The starting design is a 92-residue minibinder that lays its second and third helices against a bacterial SCP2 sterol-binding domain-containing protein.

Target sequence: MRRSTTPMATQYHCTIADETIAVQLGKHEKPSITISMNESDYLDMINGKLNGQMAFMTGKLKIAGDMGLALKLQSLFKSRVGGTPATTVQQVIDGMAENFNKDASKGLNAIYQFDLA

Starting binder: SRMKKFEKLLKKIPEKDAKMIKNLFEENWDLELEKVEERRGEVSEEEEEELKEEFAYDFLKFVAILLAEMKGVPYKANTFDEILEMIEELLN

Co-folded model of the target and the binder:
């Protein structure tokens, strides 16, 4: 029996509290910040092909909620530049715990929603 | 109001930059209002105006920080007026 295969935009959220991260698929009811991008642009940004500042300034990345939290993202995760590129959002999700910078997350209590189209 | 001050800033910077910042504001404001309404339902015109004033602060602070990073200078603004002055200085 085939499961539903209707293509969906990828939604996932990261809950950061007590210097830990929990990543879950789907939409959070009350995220602190929502980051909206095309999935291909998101992967380019994660892989270092697209600068996050330029993604915002060119309209490829949109933000709702506490925009200051977007500034912390670059310090919260180890760069993938120079490593194996991610080709799917699931690969990014699967690597987040390993790449999470616990020290940079000190005092942070936030829910990051990613809405990728 | 912050929106009136924002409109005045747009007249003090190069036209290309003003158009870019105005377009970014509207696109991100549209997303902000969408997310607020998903949580609370439709908001009144008065509430929307108040939300837009709060959003203007957050948005322009974020823009100022990004511009400072791109120009290699430290961010040094603590008030809305200082944020606007910094944007004007960095773009002129």
């Amino acid at each position: 029996m085939r499961r539903s295969t209707t293509p969906m935009a990828t939604q996932y959220h990261c809950t950061i509290a007590d210097e830990t991260i929990a990543v879950q698929l789907g939409k959070h009811e009350k995220p602190s910040i929502t980051i909206s991008m095309n999935e291909s642009d998101y992967l380019d940004m994660i892989n270092g092909k697209l600068n996050g500042q330029m993604a915002f300034m060119t309209g490829k990345l949109k933000i709702a909620g506490d925009m200051g939290l977007a500034l912390k993202l670059q310090s919260l995760f180890k760069s993938r530049v120079g490593g194996t590129p991610a080709t799917t959002v699931q690969q990014v999700i699967d690597g987040m715990a390993e790449n999470f910078n616990k020290d940079a997350s000190k005092g942070l209590n936030a829910i990051y929603q990613f809405d990728l189209a | 109001s912050r929106m009136k001050k924002f409109e005045k800033l747009l007249k003090k910077i190069p036209e290309k930059d003003a158009k870019m910042i105005k377009n970014l504001f509207e696109e991100n404001w549209d997303l902000e209002l969408e997310k607020v309404e998903e949580r609370r339902g439709e908001v009144s015109e008065e509430e929307e105006e108040e939300l837009k004033e709060e959003f203007a602060y957050d948005f322009l602070k974020f823009v100022a920080i990004l511009l400072a990073e791109m120009k290699g200078v430290p961010y040094k603004a603590n008030t809305f007026d200082e944020i606007l002055e910094m944007i004007e200085e960095l773009l002129n």

The binder's third helix covers a hydrophobic patch formed by the target's F56, M57, M67 and L71. Its second helix reaches from that patch across the target strand carrying K62, I63 and A64, and forms salt bridges with the target's K27 and D115. All structures and outcomes here are computed predictions, with no measured affinities behind them. Each step changes the binder and is compared with the baseline, the best design so far.

What does N28Y/F55M/F62M do? The binder's N28 touches the target's F56 and K62 and hydrogen-bonds to its I63 backbone, F55 grazes the target's M67, and F62 sits among the target's F56, I63, M67, A70 and L71. The variant scores far below the baseline. No reliable pose emerges, and the loss cannot be assigned to any one change.

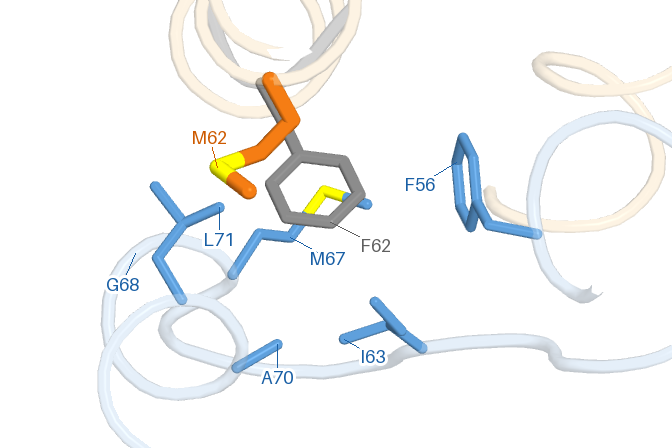
F62M laid onto the baseline pose near the target's F56, M67 and L71, with the old side chain gray, the new one orange and target residues blue. Dashes in these pictures mark polar contacts in a single prediction; the text counts only contacts that most of the models share.

How does L31D fare, replacing a leucine that lies on the target's K62, I63 and A64? It is predicted to destabilize the complex severely. Aspartate only brushes the target's S36 and A64. A short, charged side chain probably cannot cover this strand as a hydrophobic one does.

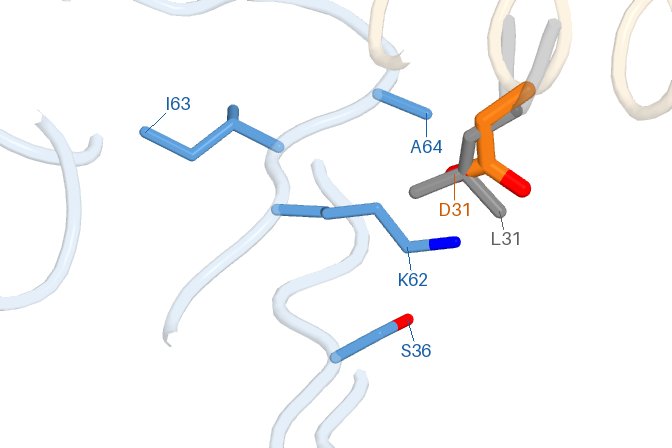
L31D beside the target's S36, K62, I63 and A64.

What about L31W/F59Y/L66I? The binder's L31 covers that strand, F59 touches the target's F56 and M67, and L66 meets the target's F56 and M57. This combination scores below the baseline. Tryptophan extends to the target's T34 and S36, tyrosine keeps the old partners, and isoleucine adds the target's Q53. However, the binder's N28 loses its packing against the target's F56 and K62, so the added contacts may come at the cost of fit nearby.

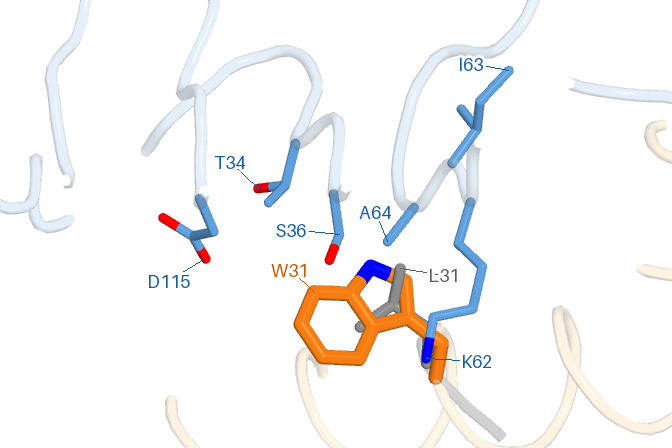
L31W with the target's T34, S36, K62, I63, A64 and D115.

What follows from N28M, at the asparagine that bonds to the target's I63 backbone? A large destabilization is predicted. Methionine lies against the target's F56, K62 and I63, but the hydrogen bond is gone, and the binder's L31 leaves the target's I63. The asparagine amide likely satisfies a backbone group that methionine can only cover.

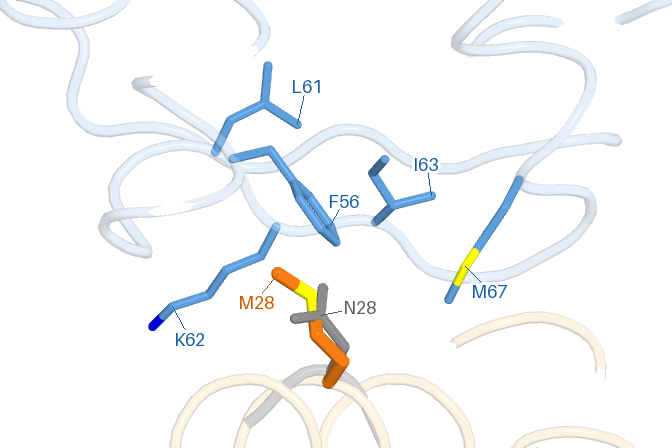
N28M among the target's F56, K62 and I63.

How does L24I compare, where leucine rests on the target's F56 and M57? It scores far below the baseline. Isoleucine touches the same residues, so the contacts offer no explanation. Its branch lies closer to the backbone, which may suit this spot on the helix less well.

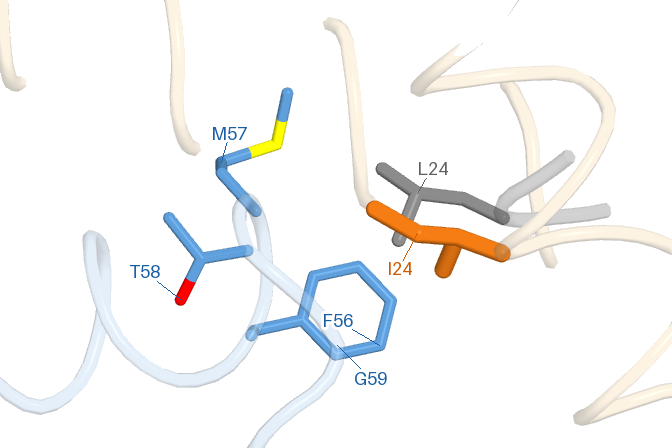
L24I next to the target's F56 and M57.

What is the effect of K35S? The lysine lies on the target's A64 and pairs with its D115, while sitting near the like charge of its K27. The change is predicted to destabilize the complex. Serine makes no salt bridge and hardly reaches the target's A64, suggesting that lysine's contacts outweigh any repulsion.

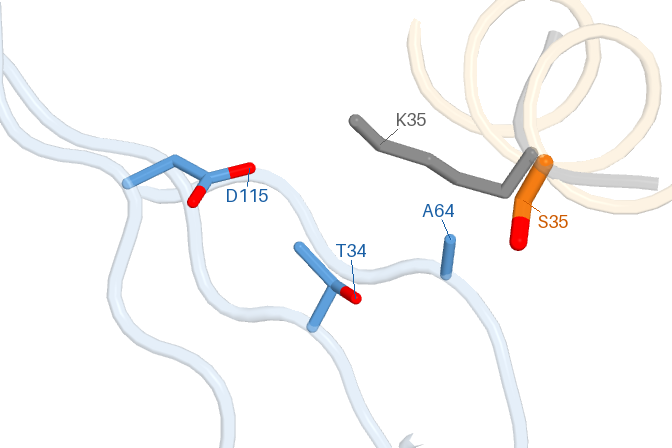
K35S near the target's T34, A64 and D115.

What happens with F62S, at the ring nestled among the target's F56, I63, M67, A70 and L71? The design falls far below the baseline, and its placement becomes uncertain. Small, polar serine presumably leaves this hydrophobic surface unfilled.

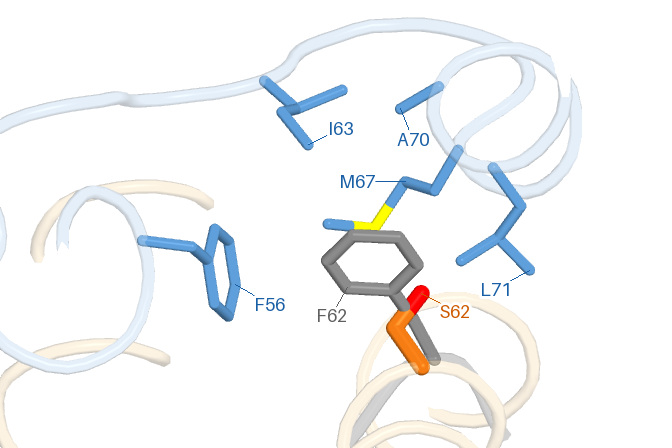
F62S laid onto the baseline pose, with the target's F56, I63, M67, A70 and L71.

Where does M20Q/L24P/F62Y land? The binder's M20 touches the target's M57, L24 touches the target's F56 and M57, and F62 occupies the hydrophobic patch. It scores far below the baseline, without a trustworthy pose. Proline tends to disrupt helices, and the other changes bring polar groups to nonpolar contacts, so any of them could contribute.

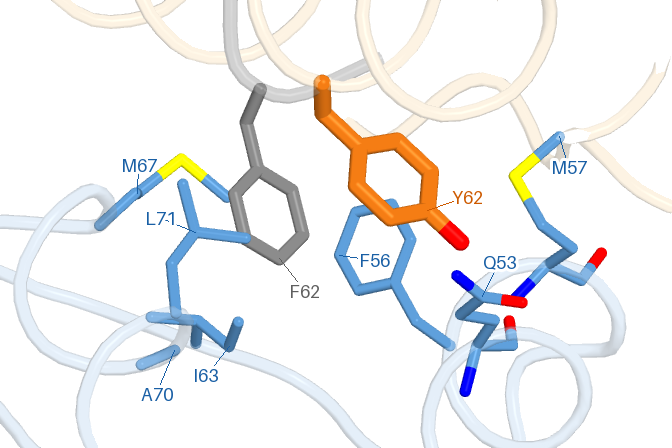
F62Y laid onto the baseline pose near the target's F56, I63, M67 and L71.

What does L24Y/E32F/F62L bring? The binder's L24 and F62 both meet the target's F56, and E32 hydrogen-bonds to the target's G65 backbone. The set is predicted to destabilize the complex greatly, and no dependable pose is found. Phenylalanine cannot make glutamate's hydrogen bond and tyrosine may crowd position 24, but their effects cannot be separated from that of F62L.

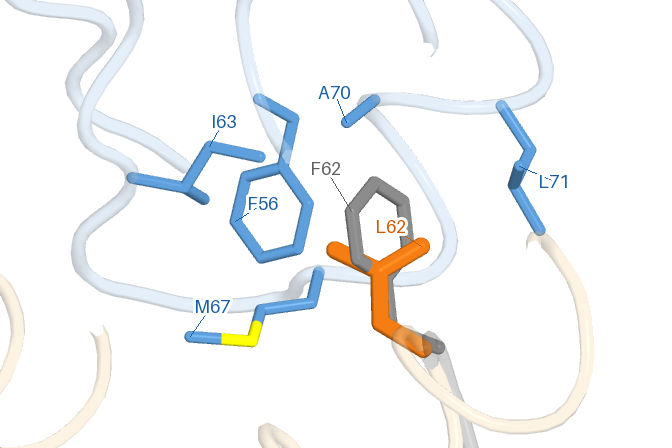
F62L with the target's F56, I63, M67, A70 and L71.

How does L31R/F62E/L66V perform? The binder's L31 covers the target strand, while F62 and L66 flank the target's F56. The result ranks far below the baseline, again with no convincing placement. Putting charges at two hydrophobic contacts is a plausible cause, though no change is isolated.

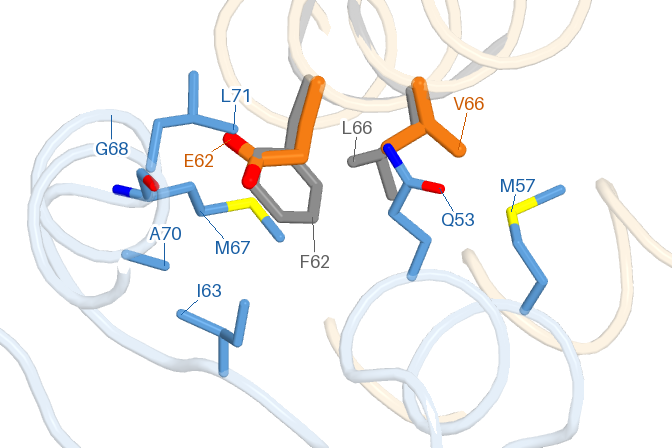
F62E and L66V laid onto the baseline pose near the target's Q53, M57, M67 and L71.

And L66V alone, replacing the leucine on the target's F56 and M57? It is predicted to stabilize the complex greatly and becomes the baseline. Valine touches the target's Q53 and M57. The binder's V63, L67 and K35 now reach the target's F56, M57 and T34, respectively, while its L24 and N28 lose contact with the target's F56. The gain may come from this wider resettling of the helices.

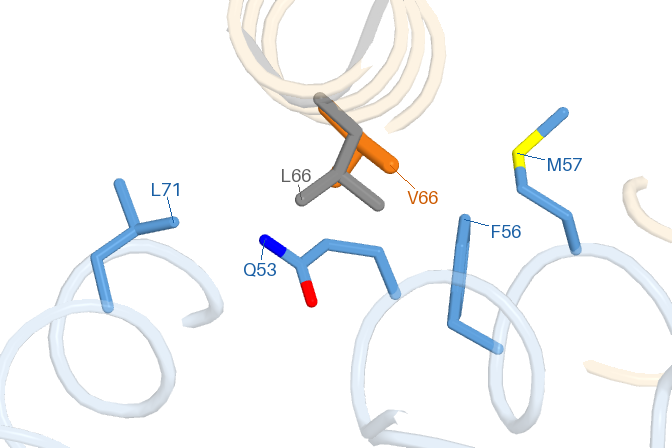
L66V among the target's Q53, F56, M57 and L71.

What does V66I do to the position now facing the target's Q53 and M57? It scores far below the new baseline. Isoleucine adds the target's F56, but the binder's V63, L67 and M70 lose their contacts with the target's F56, M57 and Q53, respectively. Its particular shape may unsettle the surrounding packing.

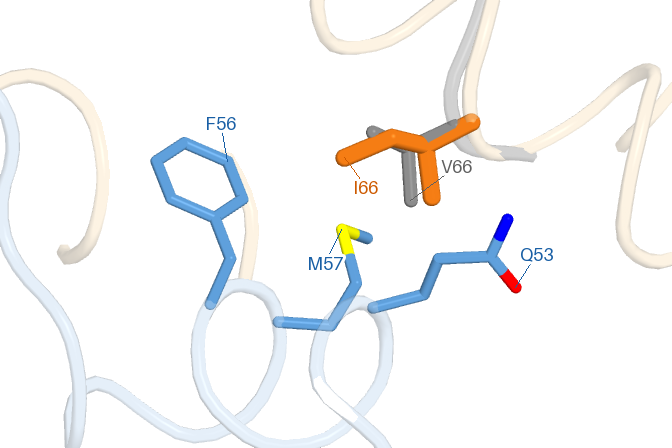
V66I beside the target's Q53, F56 and M57.

What comes of E27I/L31F/F62L? The binder's E27 grazes the target's G59 and K62, L31 lies on the strand, and F62 fills the hydrophobic patch. The variant scores above the baseline and replaces it, keeping V66. Isoleucine rests on the target's K62, and phenylalanine spreads over the target's T34, S36, K62, I63 and A64. Leucine retains the target's F56, M67 and L71, and the binder's F55 settles on the target's M67. Broader nonpolar coverage of the strands may help, but the credit belongs to the set.

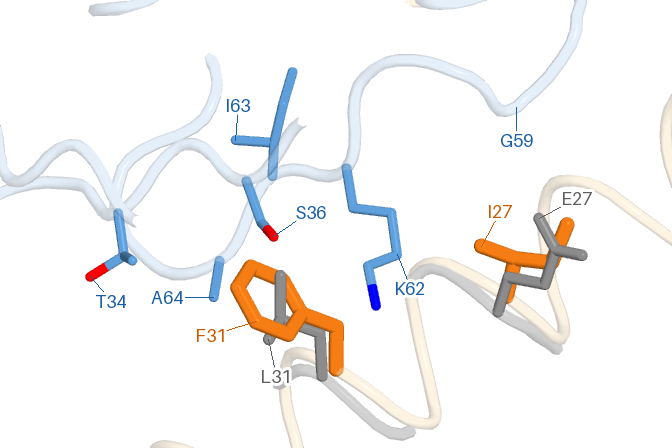
L31F and E27I with the target's T34, S36, G59, K62, I63 and A64.

How does E32D/L62R/E69I fare? The binder's E32 bonds to the target's G65 backbone, L62 touches the target's F56, M67 and L71, and E69 bonds to the target's Q53. The predicted destabilization is large. Aspartate preserves the backbone bond, but arginine loses the target's M67 and isoleucine gives up the bond to Q53. A charge in the hydrophobic patch and the missing bond are both plausible costs.

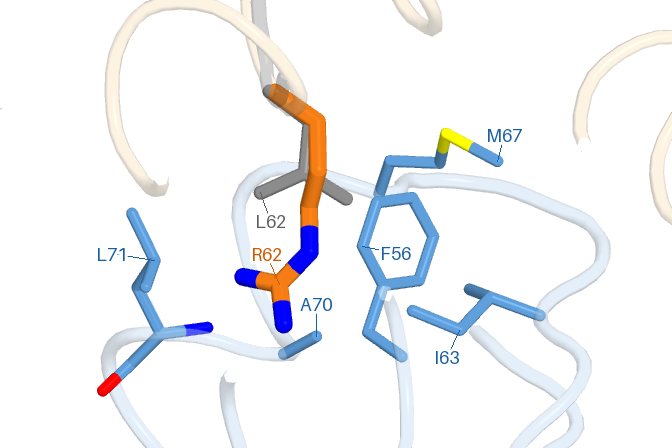
L62R among the target's F56, I63, M67, A70 and L71.

What about I27W/F31I/E69H? The binder's I27 rests on the target's K62, F31 spans the target strands, and E69 bonds to the target's Q53. This design scores below the baseline. Tryptophan adds the target's G59 and histidine keeps the bond to Q53, but isoleucine reaches only the target's K62 and A64. Reduced coverage at position 31 may be responsible, although it is not tested separately.

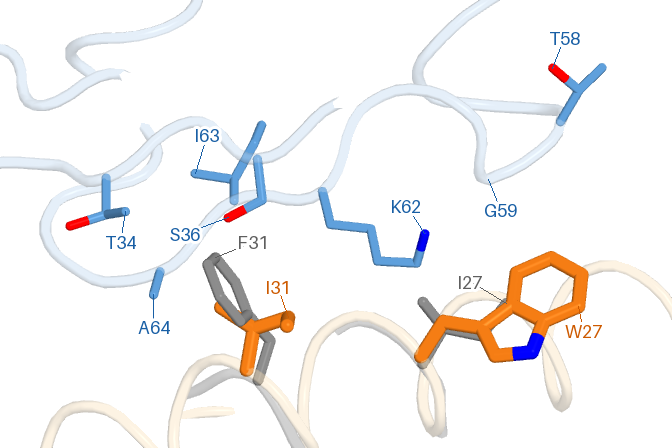
F31I and I27W near the target's T34, S36, G59, K62 and A64.

Where does F31Y/R39K/L67V leave the design? The binder's F31 spans the strands, R39 skims the target's E29, and L67 touches the target's M57. It scores about level with the baseline, which stays. Tyrosine keeps the ring's contacts and adds a hydrogen bond to the target's D115, lysine remains peripheral, and valine only grazes the target's M57. The effects may be small or may cancel.

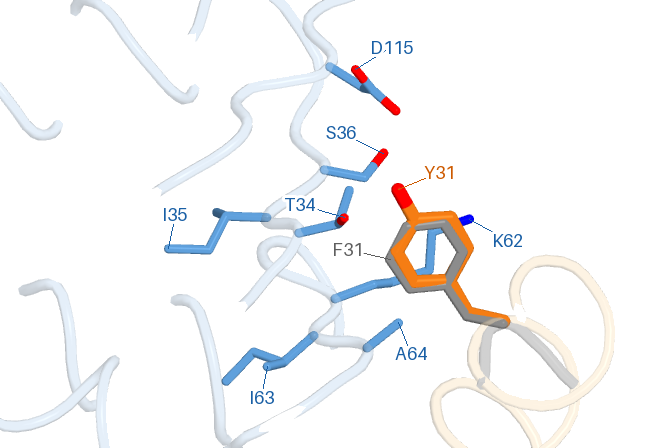
F31Y, from the triple change, with the target's T34, S36, K62, A64 and D115.

What does F31Y do alone, at the ring covering the target's T34, S36, K62, I63 and A64? Predicted stability is essentially unchanged, and F31 stays. The packing persists and the bond to the target's D115 appears again. That bond may merely repay the cost of drawing polar groups out of water.

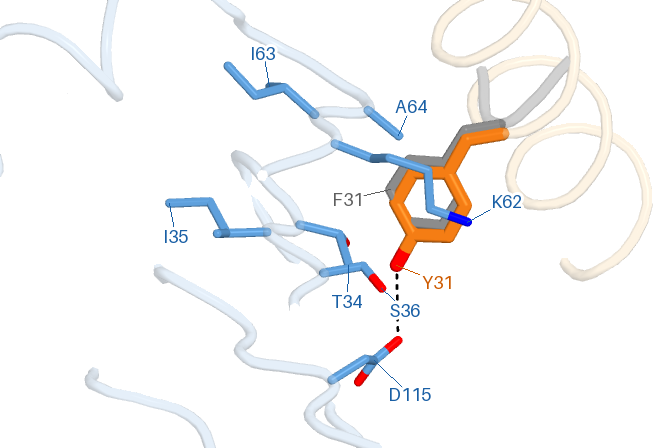
F31Y alone, with the target's T34, S36, K62, A64 and D115.

How does V66Y compare, replacing the valine on the target's Q53 and M57? It scores about the same, so valine is retained. Tyrosine keeps those partners and adds the target's F56 and L71, while the binder's V63 leaves the target's F56. The ring may make up for what it displaces. Size alone therefore cannot explain why leucine and isoleucine do poorly here.

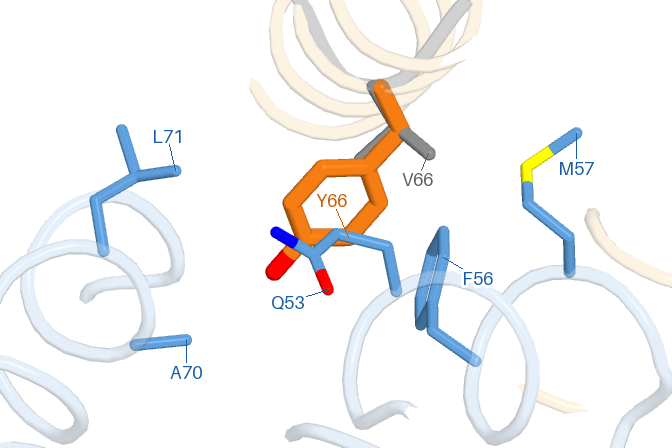
V66Y among the target's Q53, F56, M57, A70 and L71.

The best design overall carries E27I/L31F/F62L/L66V. It scores far above the start, and its interface is predicted with confidence.

Final binder: SRMKKFEKLLKKIPEKDAKMIKNLFEINWDFELEKVEERRGEVSEEEEEELKEEFAYDFLKLVAIVLAEMKGVPYKANTFDEILEMIEELLN

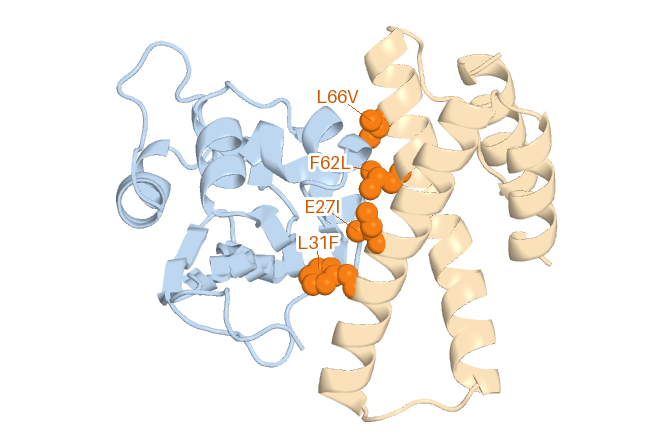
The final complex, with the target pale blue, the binder pale orange and side chains that differ from the start as orange spheres.

For this target, the predictions favor nonpolar coverage of its F56, M57, M67 and L71. That means leucine at binder position 24, a substantial hydrophobic residue such as leucine or phenylalanine at 62, and valine or tyrosine at 66, supported by the binder's M20, F59, V63 and L67. Over the target strands they favor phenylalanine or tyrosine at 31, with isoleucine at 27 as part of the successful combination.

Among polar contacts, the predictions favor keeping the binder's N28 on the target's I63 backbone and its K35 paired with the target's D115. The binder's E32, E38 and E69 also hold the target's G65 backbone, K27 and Q53, respectively, though none is tested alone. The changes to avoid are aspartate at 31, serine at 35 or 62, methionine at 28, isoleucine at 24 or 66, and probably any charge at 62. Extra contacts alone do not guarantee better predicted binding.